Side-chain edits in a minibinder against a cupin type-2 domain-containing protein

The target was a cupin type-2 domain-containing protein from Planctomycetia.

Target sequence: MTQSYAEAGEVIDVGPLGDALESTKTTTLVKTDDLEIIRLILKAGKSLPSHTAQGILIIQCLEGRVRFKALGKEHELTTGQLLHLPDKAPHAVECLEPAALLLTIIHSRNPTPPMNEVDEASEESFPASDPPAWTGTKGS

Starting binder sequence: SNEFRRKLNEFKAFVRTELRKAGPRTLKEFNRFMDRMYEVAEKDYDADLVVHMGPIKQAMYPIFYRMAKAAAQQ

Folding the sequences together gives this model.
Amino acid sequence: MTQSYAEAGEVIDVGPLGDALESTKTTTLVKTDDLEIIRLILKAGKSLPSHTAQGILIIQCLEGRVRFKALGKEHELTTGQLLHLPDKAPHAVECLEPAALLLTIIHSRNPTPPMNEVDEASEESFPASDPPAWTGTKGS
Amino acid sequence: SNEFRRKLNEFKAFVRTELRKAGPRTLKEFNRFMDRMYEVAEKDYDADLVVHMGPIKQAMYPIFYRMAKAAAQQ
């Protein structure tokens, strides 16, 4: 079945889950061609390994407390705090107190197919063989 | 955790297999395929995997590109 995300202009309640936090799973709230908004649930003992987002990442702590590592720094984020990262910045998150994070990913502009430097002449209708920046990110 | 990384690797392998079966030929078809895989991650695997769908899509793009280019040259 097709996932139902919030439509443009629809109000999304991201208020604290409180006691429901432990029974709530991570949920995508908005997903369009240009952006995603995800409520990520981190429970006791959970951490996400270092990874990247395909786009600018805005991370806001809605409740709880996490340790966040990126750009050579560590921060603790708690309720009401946010930060942003540039496209493809590696980051890792560790749960310090059970948390809900609001992740907004602003996608890279519509990707041009990767350009093969020897095959640039007719790229409009076909992907190139070599990745542009957004497709050249190494997998973790 | 090691368990999440194992789930991630299993899901990536599943997506790769499904991509080869689907054989999208245009970027629009590839994007629709990846949207379906996003739903599979969220509903049928582990909803936390959605935060990795960007990197997964990046990893699948070269496979899609090679297949689509080969099909277009036929």

All structures and binding effects described here were computed and would need to be confirmed by experiment.

The E42->D substitution was predicted to reduce affinity relative to the starting design, which remained the current lead. In binder helix 2, E42 had hydrogen-bonded to the backbone of target T28. The mutant could not be placed reliably on the target, perhaps because aspartate, with the same charge but one methylene fewer, could not reach that backbone.

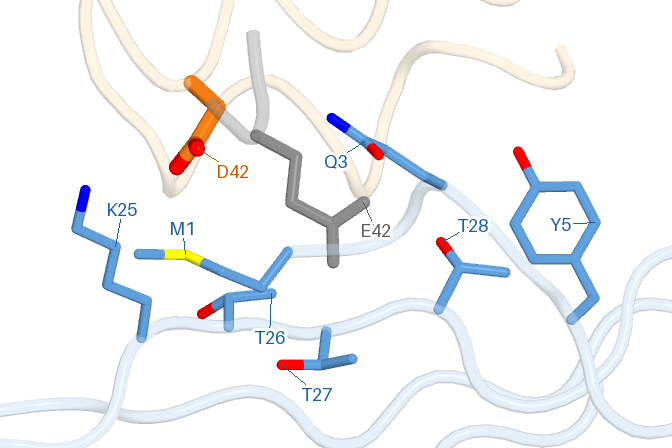
E42->D near target Q3, T27 and T28, with the old side chain gray, the new one orange and target residues blue. These views use one predicted model apiece and draw its polar contacts as dashes; some don't hold up in repeat predictions, and the text doesn't count them.

When A47->Q was modelled, the current lead was by far the better binder. A47, in binder helix 3, had rested against target T26, and the mutant had no dependable bound arrangement. A space suited to a methyl group may have been too tight for glutamine.

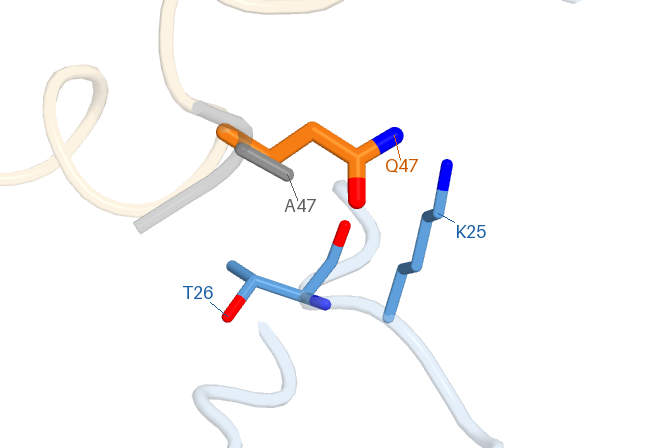
A47->Q beside target K25 and T26.

The binder with P55->H was a much weaker predicted hit than the current lead. P55, in helix 3, had only grazed target T52. The mutant's position was uncertain, but with so little contact to lose, crowding by the larger imidazole ring was a plausible cause.

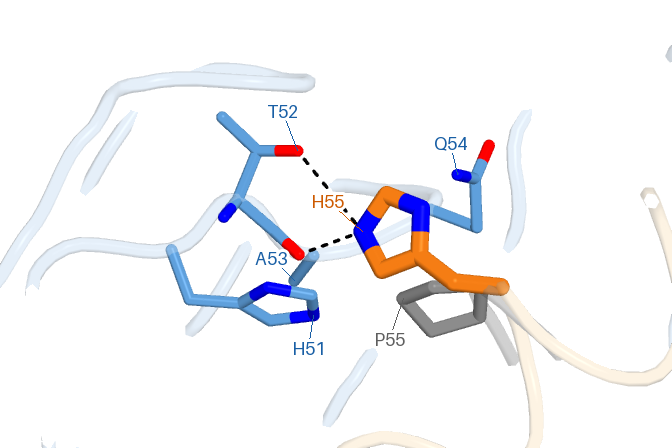
P55->H with target H51, T52, A53 and Q54.

With Y65->I, computed binding came out about equal to that of the current lead, and the edit was not kept. Y65, in binder helix 3, had lain against target F126, whereas isoleucine found no lasting partner and the binder shifted. That aromatic contact appeared dispensable.

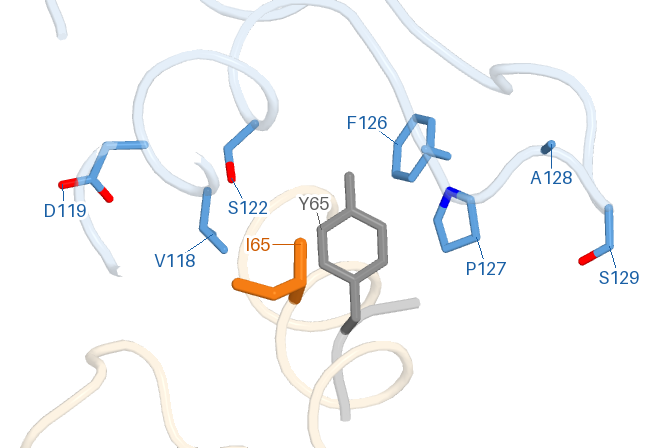
Y65->I near target S122, F126 and P127.

K69->E was predicted to render the binder less potent than the current lead. K69, late in helix 3, had made no persistent contact with the target, and the mutant gave no trustworthy complex. The edit reversed a charge, but the contacts did not explain the loss.

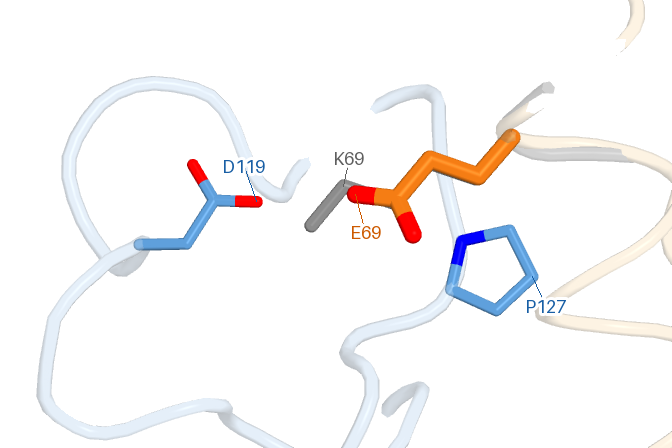
K69->E, laid onto the earlier design's pose, with target D119 and P127.

The H52->V mutant was predicted to associate with the target far more readily than the current lead, and took its place. Both side chains at this helix 3 position packed against target H51, although the binder settled differently after the edit. Valine is compact and nonpolar, and may have fitted there without the cost of burying polar ring nitrogens. The unchanged partner alone did not account for so large a gain.

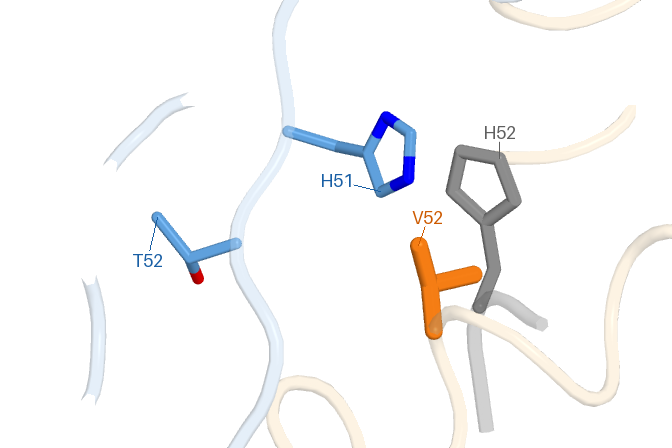
H52->V beside target H51 and T52.

The P55->S substitution lowered predicted affinity relative to the current lead, which now carried V52. In that design, binder P55 lay against target A53. Serine instead hydrogen-bonded to target T52, including its backbone, and the binder moved. New hydrogen bonds need not repay the cost of shedding water, and the losses with both serine and histidine suggested that proline's compact ring or its constraint on the helix mattered.

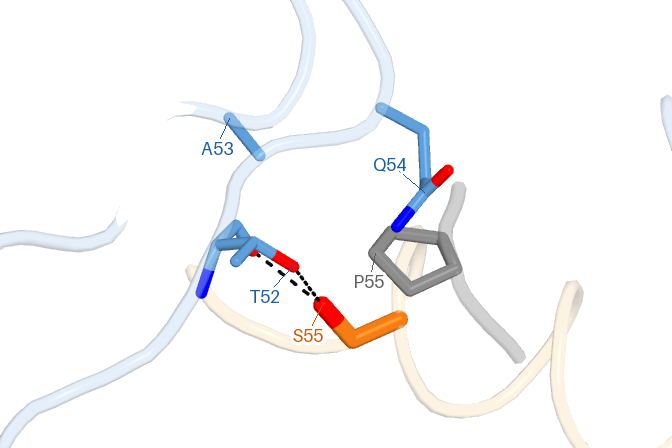
P55->S with target T52, A53 and Q54.

When K43->S was introduced, the current lead remained the better predicted binder. K43, in binder helix 2, had brushed target T2, Q3 and K25, while serine made no regular contact in a shifted complex. The reach of lysine may have helped, although such faint contacts offered only a partial explanation.

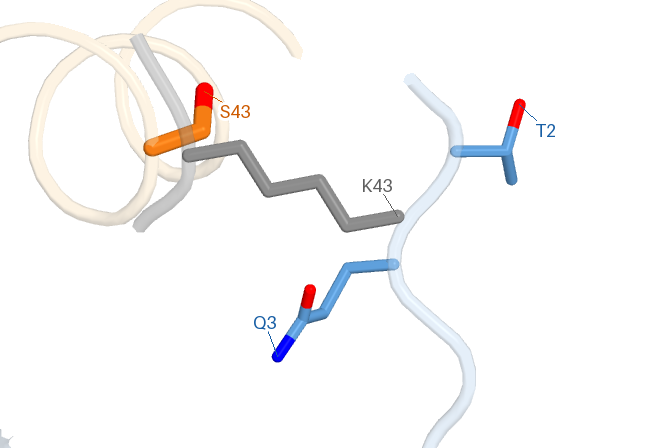
K43->S near target T2 and Q3.

The binder with Y61->M was computed to be a hit comparable to the current lead and was not carried forward. Y61, in helix 3, had packed against target P113, a contact that methionine did not maintain as the binder repositioned. Aromatic rings often pair well with proline, but this pair seemed to contribute little.

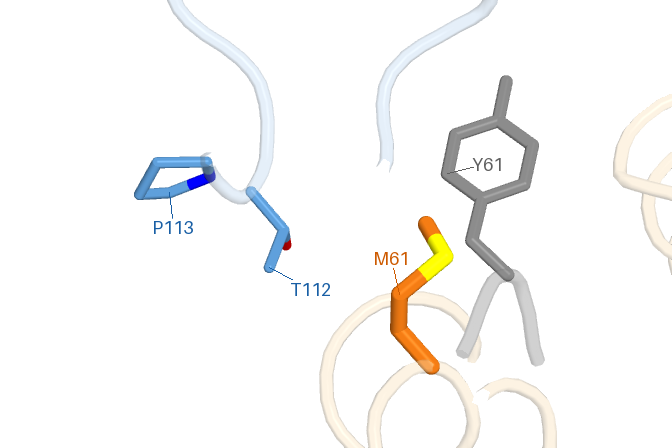
Y61->M beside target T112 and P113.

With I63->H, modelled binding was about the same as for the current lead, which was retained. The binder shifted, but neither side chain at this helix 3 position engaged the target consistently, which probably explained the tolerance of a more polar residue.

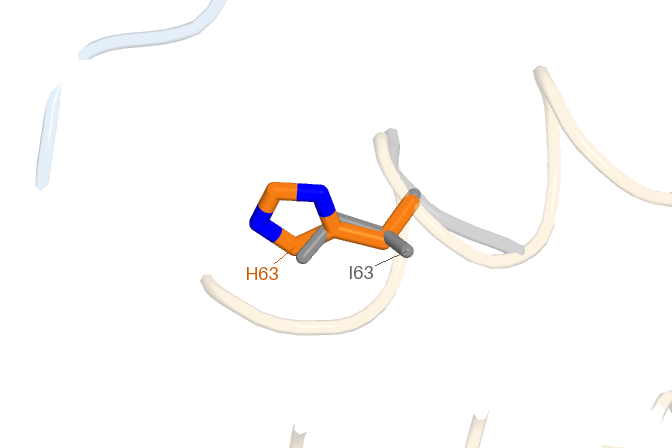
I63->H, with the old binder laid onto the new pose and no target residue close enough to draw.

Q58->S left the binder about as potent as the current lead in the predictions and was not adopted. Q58, in helix 3, had both packed against and hydrogen-bonded to target Q54. Serine kept a hydrogen bond to that residue in an adjusted pose, suggesting that the extra packing of glutamine was not essential.

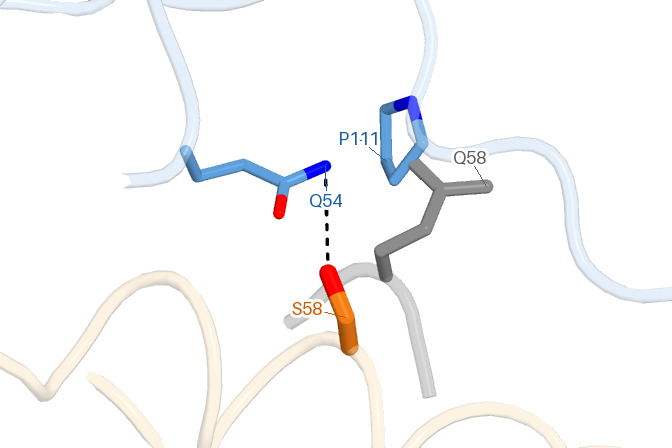
Q58->S with target Q54 and P111.

The F4->Q mutant was expected to associate far less readily than the current lead. F4, in binder helix 1, had covered target L48 and P49, and no convincing complex emerged after its replacement. A flexible polar amide was probably a poor substitute for a broad phenyl ring on this nonpolar patch of loop.

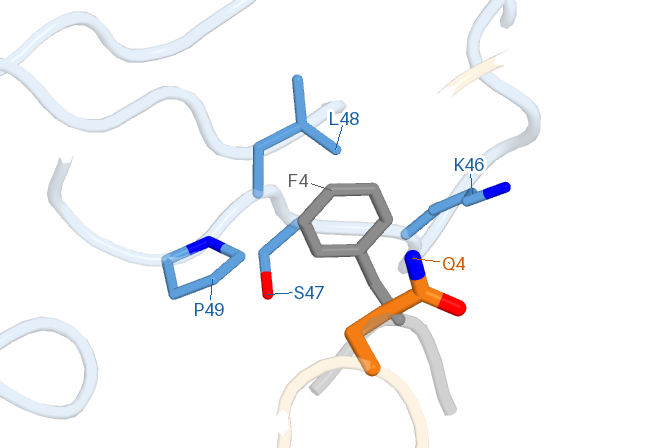
F4->Q near target K46, S47, L48 and P49.

The D48->G substitution sharply reduced predicted affinity relative to the current lead. D48, in binder helix 3, had formed a hydrogen bond with target T26 and a salt bridge with target K46. The mutant's binding mode was unresolved. Glycine removed the carboxylate that suited this neighbouring hydroxyl and positive charge, and may also have loosened the helix.

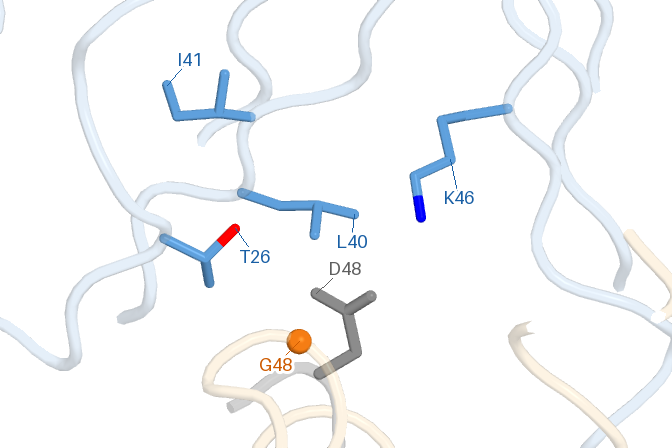
D48->G with target T26, L40, I41 and K46.

When Y38->H was modelled, the current lead was outperformed, and the mutant, carrying both H38 and V52, succeeded it. Y38, in binder helix 2, had hydrogen-bonded to target T28 and E36 and packed against T28 and K31. Histidine kept only the bond to T28 and the packing on K31. As the pose changed, binder E42 gained packing against target T27 and T28 and a further hydrogen bond to T28, while binder V51 lost contact with target I38. The smaller ring may have let helix 2 sit more snugly along this strand, outweighing the lost contacts.

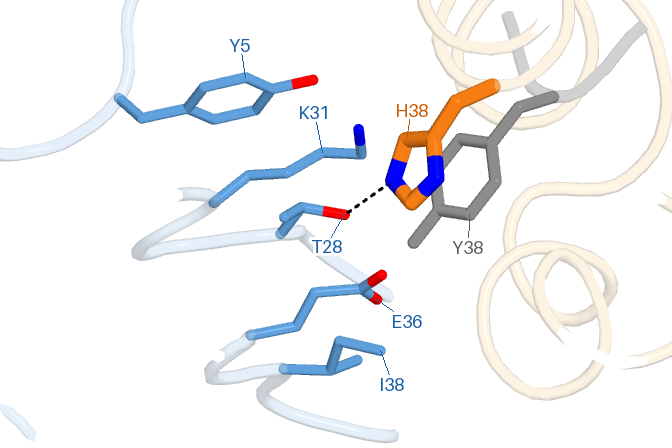
Y38->H among target Y5, T28, K31, E36 and I38.

The binder with F14->V was a predicted hit on a par with the current lead, and the edit was set aside. Neither residue at this helix 1 position held a contact with the target. In the shifted complex, binder P55 gained packing on target A53 and binder V51 lost it on target L40, changes that may have offset each other.

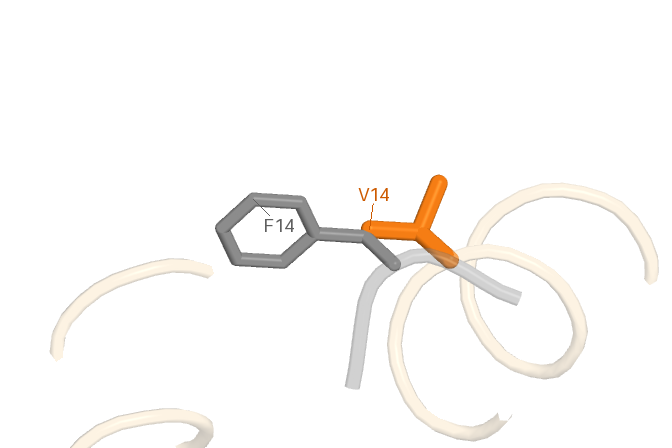
F14->V, with no target residue close enough to draw.

With K43->R, predicted binding came out roughly level with the current lead, which stayed in place. Binder K43 had skimmed target T2 and Q3, and arginine just reached target M1 and K25 as the binder moved. Together with the loss seen for serine, this suggested a preference for a long, positively charged side chain without a particular partner.

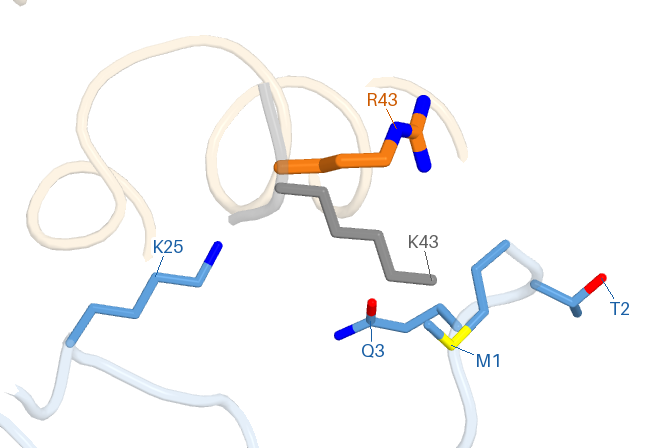
K43->R near target M1, T2, Q3 and K25.

V50->R was predicted to make the binder far less potent than the current lead. V50, in helix 3, had sat against I38 on a target strand, and the mutant had no well-defined placement. A long, charged side chain was probably hard to accommodate at this hydrophobic contact.

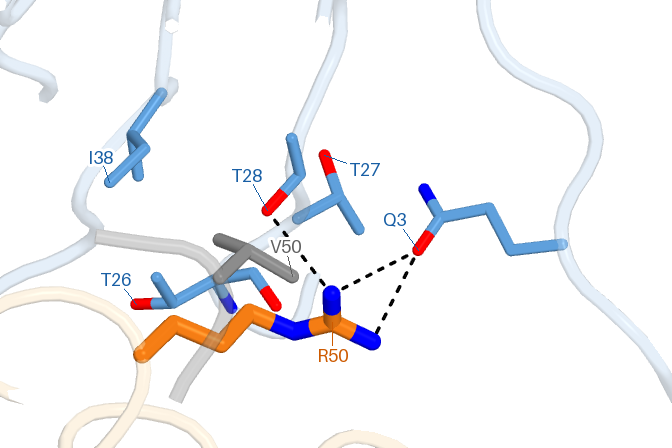
V50->R with target T26, T27, T28 and I38.

The V50->L mutant was computed to associate less readily than the current lead. Leucine packed against target T26 and T27 in place of I38, and the binder was displaced. Binder H38 gained hydrogen bonds to target Y5 and E36 and packing on T28, but binder E42 lost its packing and hydrogen bonds with T28, including the backbone bond. Since both leucine and arginine fared worse than valine, the site appeared to need small size, with hydrophobicity alone being insufficient.

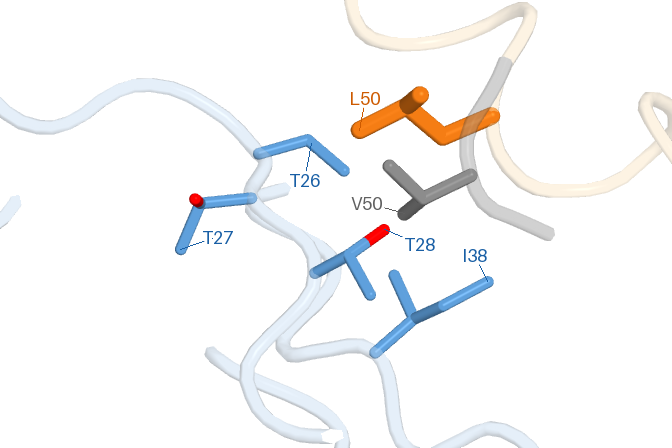
V50->L beside target T26, T27, T28 and I38.

The best design overall carried Y38->H/H52->V. It was predicted to bind far better than the starting design, and its interface was modelled with confidence.

Final binder sequence: SNEFRRKLNEFKAFVRTELRKAGPRTLKEFNRFMDRMHEVAEKDYDADLVVVMGPIKQAMYPIFYRMAKAAAQQ

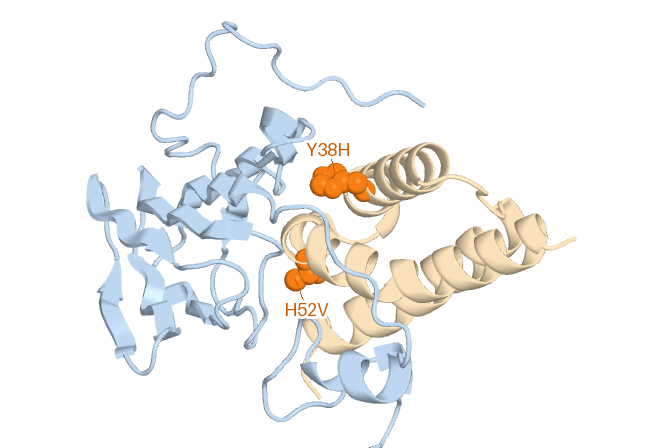
The final complex, with the target pale blue, the binder pale orange and the side chains changed by Y38->H/H52->V as orange spheres.

Taken together, the predictions favored compact side chains where binder helix 3 met the target: A47 against target T26, V50 against target I38, V52 against target H51 and F126, and proline at position 55. They also favored an aromatic residue at binder position 4 over target L48 and P49, and a carboxylate at position 48 for target T26 and K46. On helix 2, they preferred histidine to tyrosine at 38, beside target T28 and K31, along with a glutamate at 42 long enough to reach T28 and a long basic residue at 43. Binder D35 paired with target K31, and binder V51 packed against target L40 and L103, but neither was edited. Binder positions 14, 58, 61, 63 and 65 tolerated the replacements tried. The predictions argued against added bulk at binder positions 47 and 50, histidine or serine at 55, shorter side chains at 42, 43 and 48, a polar amide at 4, and charge reversal at 69.